Researcher: The target is an XRE-family helix-turn-helix DNA-binding transcriptional regulator from Aneurinibacillus: MPVLIQRSRLKSLLRQMGKTQRWLAKKIHFPYQRINDYANDRRTMPIEIAINCARALECSVEELFDLEEVSPAEWRSWVASRRKE

The starting antibody Fv has heavy (H:) and light (L:) chains, each numbered sequentially: VH: QVQLLESGGKLVKPGGSLRLSCAASGFTFSSYDMIWIRQAPGKGLEWISYINNDGDAIIYADSLMGRFTISRDNAKNSLYLQMNSLRTEDTAVYYCARGPEPKPRGPVIPDAMDHWGQGTLVTVSS VL: DIVMTQSPLSLPVTPGEPASISCRSSQSLLDSDGYNMLEWYLQKPGQSPQLLIYLASNRYSGVPDRFSGSGSGTDFTLKISRVEAEDAGVYYCMQTEDEPWTFGGGTKVEIK

The predicted pose of the binder on its target:
Amino acid sequence: MPVLIQRSRLKSLLRQMGKTQRWLAKKIHFPYQRINDYANDRRTMPIEIAINCARALECSVEELFDLEEVSPAEWRSWVASRRKE
Amino acid sequence: QVQLLESGGKLVKPGGSLRLSCAASGFTFSSYDMIWIRQAPGKGLEWISYINNDGDAIIYADSLMGRFTISRDNAKNSLYLQMNSLRTEDTAVYYCARGPEPKPRGPVIPDAMDHWGQGTLVTVSS
Amino acid sequence: DIVMTQSPLSLPVTPGEPASISCRSSQSLLDSDGYNMLEWYLQKPGQSPQLLIYLASNRYSGVPDRFSGSGSGTDFTLKISRVEAEDAGVYYCMQTEDEPWTFGGGTKVEIK
């Protein structure tokens, strides 16, 4: 079954580690405001940033997100919406 | 018995600097996150800064504009707040507070402040 | 920053009667694990604040069961089923969902 990203888990993962978004931004050499945008789902996280966040958090890239399995019909609808870009 | 005791509050002129201390006892200080909160006379509570147990993760309230620095010395069971470029609006009672019990894996509540000090008064006045 | 709005600002209460305090956030306080990152504190006259409720609805150790917290997302309520004289003071909600963490403006409960 295909999956879609429902939301970022950055804030909860950072809490579990006893770290902060500012710590993460510093750790991966990236602007804090952009990390905050990703953590609050205001901006889609690029794959390179996701990989470096996962390395800093010592987790997999998939663990950064709350994922939902979707039906093939829902998946096709989502794919169609991306073509309008 | 968990105890937190703030000290160092006094009268300071605008533009001055002051360092507050919080002495901790009755618990394993190095296992806990620590927090500074302030309360201007007759006003509500304002969270101002957080430092994690290791001292490598720190948050400041936006209102501080980089003028305050939180730090800790786990060997001395002490939390500090260095305040620079003080303004009259920084006049407040300053509290230190401890985060929740030491955290195993699972949900973390680093800012649930289950023990507070008695506060120390900082007055910024000409 | 998440803005926390409390109402009412002042709440005179007759001893033995219920009290209800509202707290609303400008953004959802549900974290990705389903926890509402909201706390309630009480500051009695002349005292340091004390923790009452964490995670929106859990009473801290030693807090009387007349205190209860409820709500989810953006709307939260603290209820006191039968107000006692010792409950007088200022009640604050606080969010810890997103940096920086923020308090509500407070609700003063006065015993009439």

Modeller: All structures and binding effects here are computed, not measured.

Researcher: What happens with H:Asp56Ser and H:Val108Phe together?

Modeller: H:Asp56 in CDR-H2 forms a salt bridge with target Lys19, while H:Val108 in CDR-H3 grazes target Arg15 and Gln16. The pair is predicted to be very harmful, and no reliable binding pose emerges. Lost charge or added bulk could be responsible. The starting design stays.

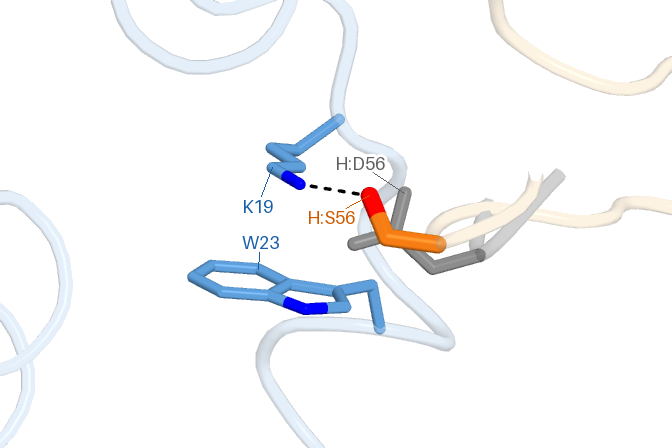
H:Asp56Ser, with the old side chain gray, the new one orange, and target Lys19 and Trp23 blue. Dashes in these pictures mark polar contacts in a single prediction; only those that persist from model to model count as bonds in the text.

Researcher: What about L:Ser32Ala?

Modeller: This CDR-L1 serine rests against target Arg7 and Arg9. The edit is predicted to be helpful, giving the best design so far. Alanine keeps both contacts, and its methyl may suit the arginines' hydrocarbon stems better than a hydroxyl does.

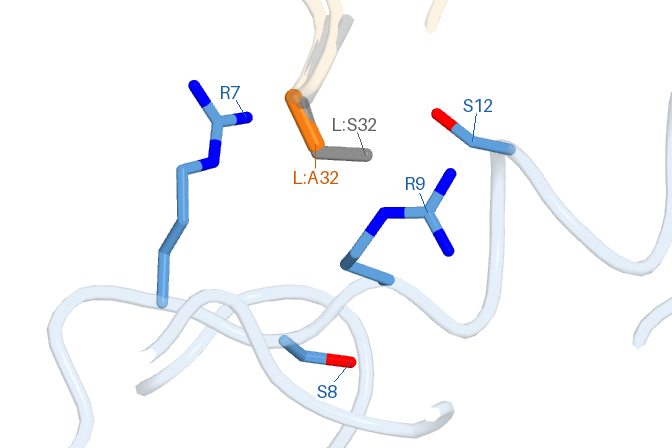
L:Ser32Ala beside target Arg7, Ser8, Arg9 and Ser12.

Researcher: And adding H:Lys103Arg with H:Gly106Arg?

Modeller: In CDR-H3, H:Lys103 brushes target Gln16, and the H:Gly106 backbone hydrogen-bonds to it. This mutant is predicted to be helpful, so both edits carry forward. The hydrogen bond disappears and both arginines only skim Gln16, so the contacts don't explain the gain, and neither edit can be credited alone.

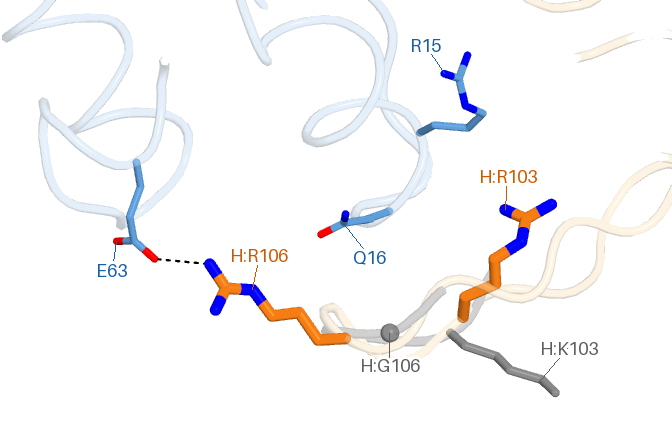
H:Lys103Arg and H:Gly106Arg with target Arg15, Gln16 and Glu63.

Researcher: How does L:Asp33Glu fare?

Modeller: This CDR-L1 aspartate makes a salt bridge with target Arg9 and a hydrogen bond to target Gln16. Lengthening it is predicted to be harmless, with no gain, so aspartate stays. Glutamate loses the hydrogen bond but keeps the bridge, suggesting that charge matters more.

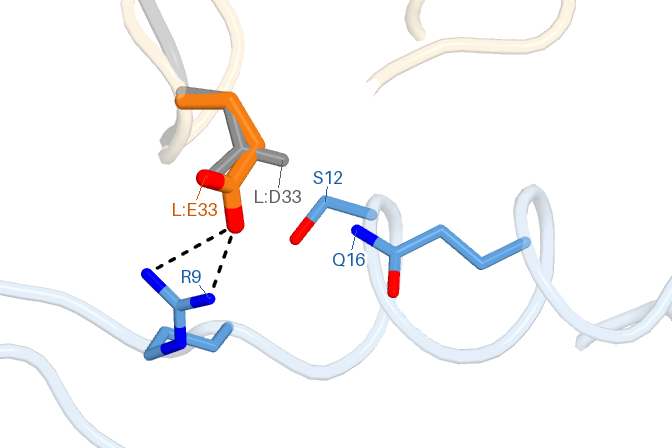
L:Asp33Glu near target Arg9, Ser12 and Gln16.

Researcher: What do H:Arg105Gly and L:Ala32Ser do together?

Modeller: H:Arg105 in CDR-H3 lightly touches target Gln16, and L:Ala32 lies against target Arg7 and Arg9. The combination is predicted to be harmful and is dropped. Those contacts persist, but the L:Asp31 backbone loses a hydrogen bond to target Arg7. Undoing the earlier alanine gain probably contributes, while glycine's share is unknown.

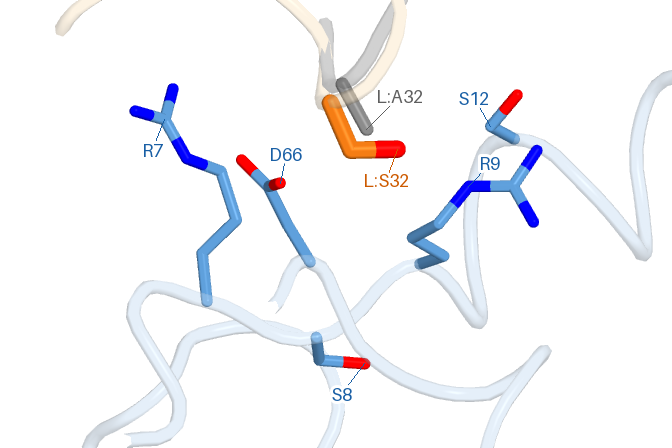
L:Ala32Ser among target Arg7, Arg9, Ser12 and Asp66.

Researcher: What about reversing a charge with H:Glu101Lys?

Modeller: This CDR-H3 glutamate has no stable contact with the target. The reversal is predicted to be harmless, changing little, and isn't kept. Lysine finds no partner on the target either, which may be why.

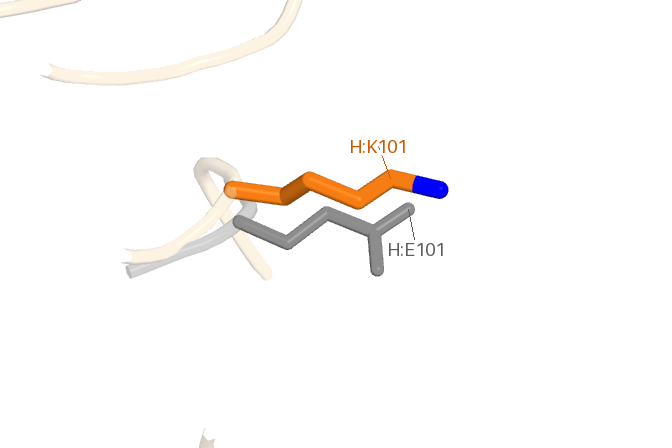
H:Glu101Lys, with no target residue nearby.

Researcher: And L:Ala32His with L:Asp98Trp?

Modeller: L:Ala32 sits against target Arg7 and Arg9. L:Asp98 in CDR-L3 touches target Lys11 and hydrogen-bonds to target Gln21, Asn36 and Asn40. This mutant is predicted to be very harmful and is discarded. It yields no convincing complex. Crowding at the first site or lost hydrogen bonds at the second could explain that.

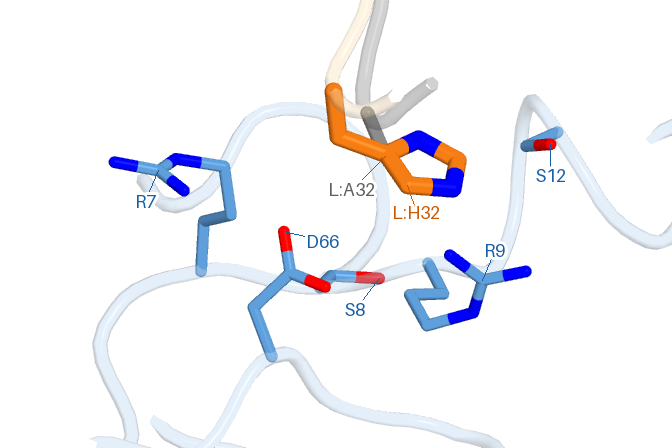
L:Ala32His with target Arg7, Arg9, Ser12 and Asp66.

Researcher: What does H:Arg103Glu do?

Modeller: The arginine only grazes target Gln16. Replacing it is predicted to be harmful, so it stays. Glutamate grazes the same residue, but L:Ala32 loses contact with target Arg7. The charge reversal may shift how the antibody sits, though the local contacts offer no explanation.

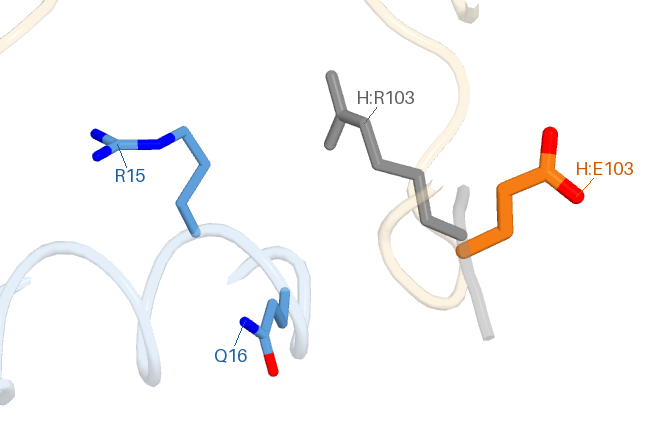
H:Arg103Glu near target Arg15 and Gln16.

Researcher: How about L:Asp98Pro?

Modeller: This is the aspartate that hydrogen-bonds to target Gln21, Asn36 and Asn40 beside Lys11. Proline is predicted to be very harmful and is rejected. The mutant cannot be placed reliably, plausibly because proline cannot make those side-chain bonds and also constrains the loop.

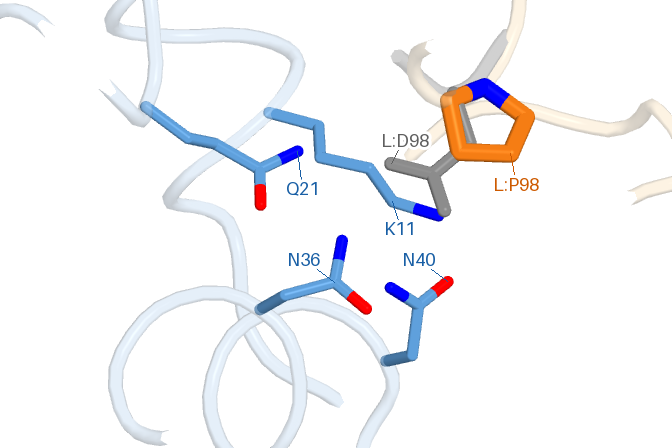
L:Asp98Pro overlaid on the earlier pose, with target Lys11, Gln21, Asn36 and Asn40.

Researcher: And L:Asp33Trp?

Modeller: L:Asp33 pairs with target Arg9 and hydrogen-bonds to target Gln16. Tryptophan is predicted to be very harmful, leaving no dependable pose, so aspartate remains. Since glutamate is tolerated, the site seems to favor an acid over a bulky neutral ring.

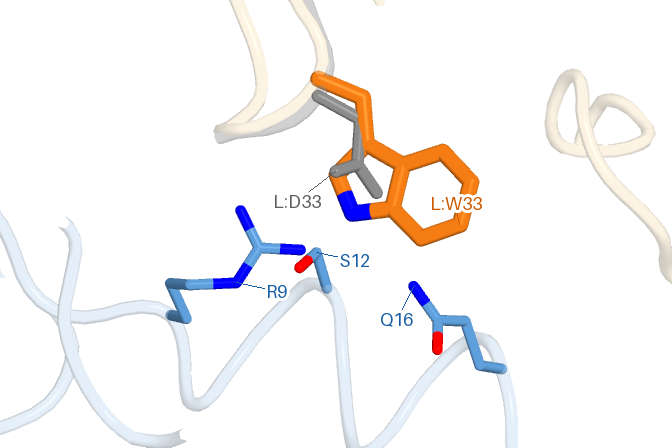
L:Asp33Trp overlaid on the earlier pose, with target Arg9, Ser12 and Gln16.

Researcher: What comes of L:Leu30Phe plus L:Asp31Val?

Modeller: Both CDR-L1 residues hydrogen-bond to target Arg7 through their backbones, and L:Asp31 forms a salt bridge with target Arg15. Together the edits are predicted to be very harmful, and neither is kept. No clear binding arrangement survives. Losing the bridge is a likely cause, but phenylalanine may contribute.

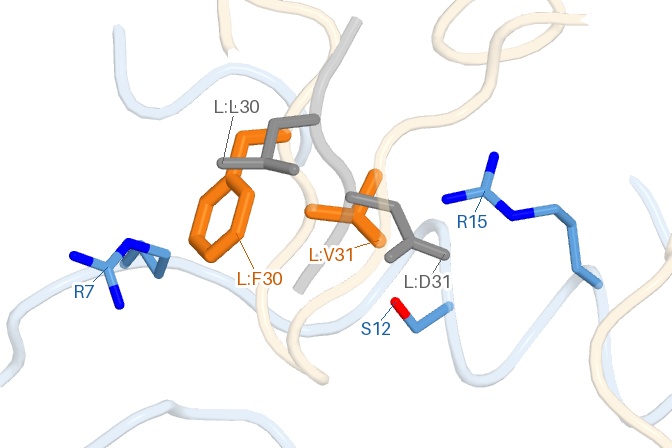
L:Leu30Phe and L:Asp31Val beside target Arg7, Ser12 and Arg15.

Researcher: What about H:Asp54Gly?

Modeller: In the best design so far, this CDR-H2 aspartate forms a salt bridge with target Lys19. The edit is predicted to be harmless, but brings no advantage and is left out. Glycine has no lasting target contact. Perhaps nearby H:Asp56 is partner enough for that lysine.

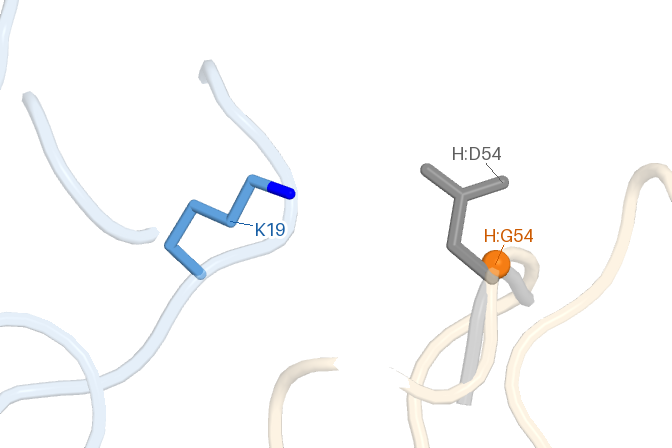
H:Asp54Gly near target Lys19.

Researcher: And H:Val108His with L:Gln27Thr?

Modeller: H:Val108 now has no consistent target contact, while L:Gln27 in CDR-L1 hydrogen-bonds to target Asn40. The pair is predicted to be harmless, roughly a tie, and isn't adopted. Neither new residue engages the target, so that hydrogen bond appears dispensable.

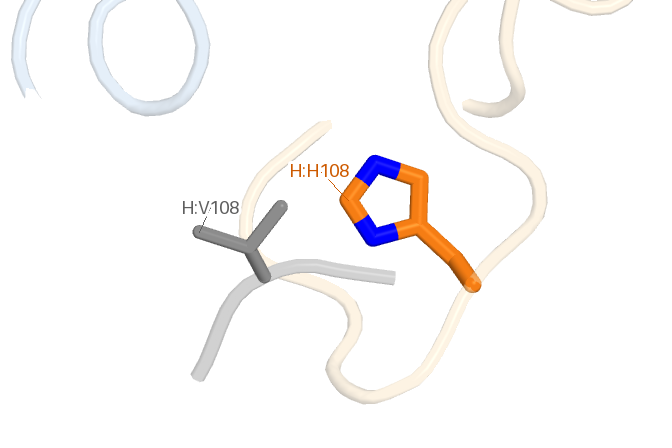
H:Val108His, with the old binder overlaid on the new pose and no target residue nearby.

Researcher: How does L:Trp101Pro turn out?

Modeller: This CDR-L3 tryptophan makes no persistent target contact. Proline is predicted to be helpful and joins the best design so far. It doesn't engage the target either, but L:Glu97 gains packing against target Lys11 and loses its salt bridge with target Arg15. That suggests a reshaped loop, although the trade doesn't clearly explain the gain.

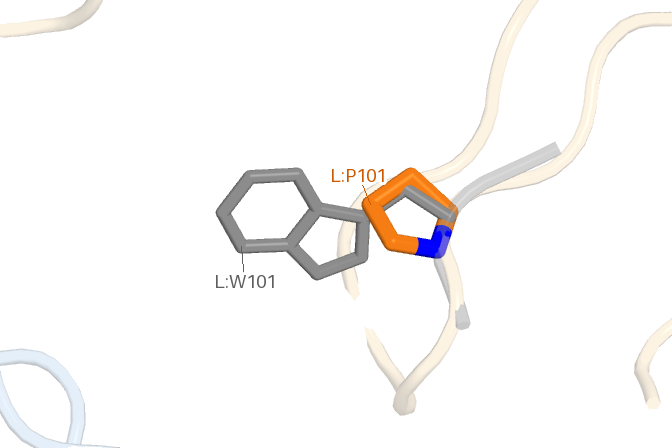
L:Trp101Pro, with no target residue close enough to show.

Researcher: What about L:Asp31Trp?

Modeller: The aspartate pairs with target Arg15. This edit is predicted to be very harmful and is set aside. Tryptophan lies against target Lys11, Ser12 and Arg15, but the salt bridge is gone. So are the hydrogen bonds from L:Gln27 to target Asn40 and L:Leu30 to target Arg7, along with L:Ala32's contact with target Arg9. The large ring probably displaces the loop.

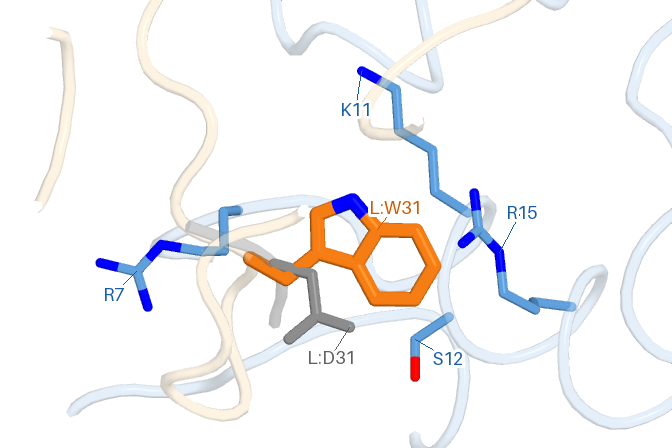
L:Asp31Trp among target Arg7, Lys11, Ser12 and Arg15.

Researcher: And L:Leu30Glu?

Modeller: The leucine's backbone hydrogen-bonds to target Arg7. Glutamate is predicted to be harmless but no better, so leucine stays. The bond persists, presumably because it doesn't involve the side chain.

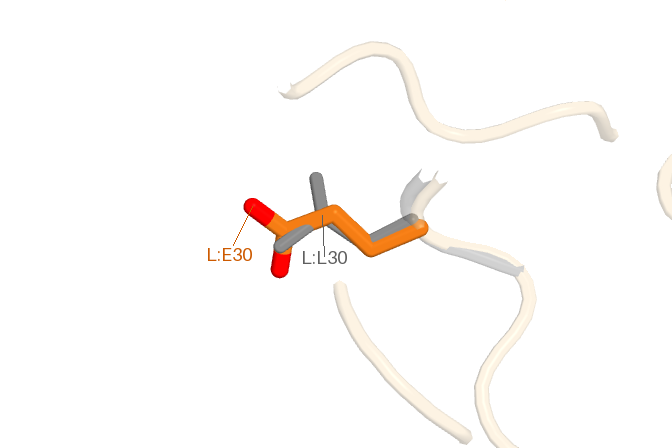
L:Leu30Glu, with no target residue close enough to show.

Researcher: Which design is best overall?

Modeller: The one carrying L:Ser32Ala, H:Lys103Arg, H:Gly106Arg and L:Trp101Pro. It is predicted to be far better than the start, with moderate confidence in its interface: VH: QVQLLESGGKLVKPGGSLRLSCAASGFTFSSYDMIWIRQAPGKGLEWISYINNDGDAIIYADSLMGRFTISRDNAKNSLYLQMNSLRTEDTAVYYCARGPEPRPRRPVIPDAMDHWGQGTLVTVSS VL: DIVMTQSPLSLPVTPGEPASISCRSSQSLLDADGYNMLEWYLQKPGQSPQLLIYLASNRYSGVPDRFSGSGSGTDFTLKISRVEAEDAGVYYCMQTEDEPPTFGGGTKVEIK

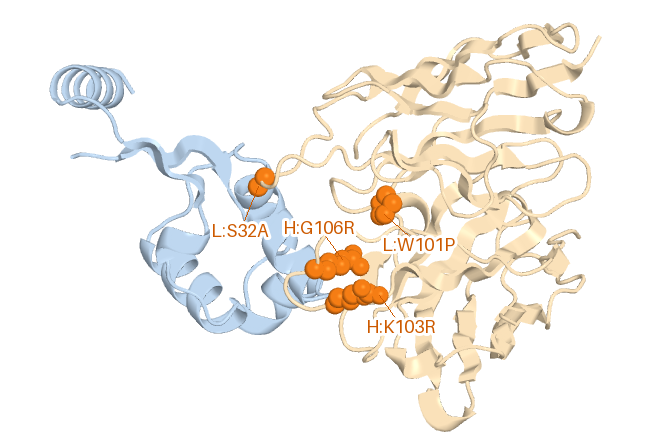
The final complex, with the target pale blue, the binder pale orange and the changed side chains as orange spheres.

Researcher: What does this target want from a binder?

Modeller: The predictions favor acids facing its basic residues: L:Asp31 at target Arg15, aspartate or glutamate at L:33 for target Arg9, and L:Glu97 at target Lys11. They also favor L:Asp98 as a compact hydrogen-bonding partner for target Gln21, Asn36 and Asn40, and a small alanine at L:32. CDR-H2 covers target Gly18, Lys19, Thr20 and Trp23, where H:Asp56 seems worth keeping, though it is never changed alone.

Away from the main contacts, the predictions prefer proline at L:101 and the arginine pair at H:103 and H:106. They argue against tryptophan at L:31 or L:33, proline at L:98 and glutamate at H:103. On this charged, polar surface, added bulk appears a poor substitute for a well-placed acid.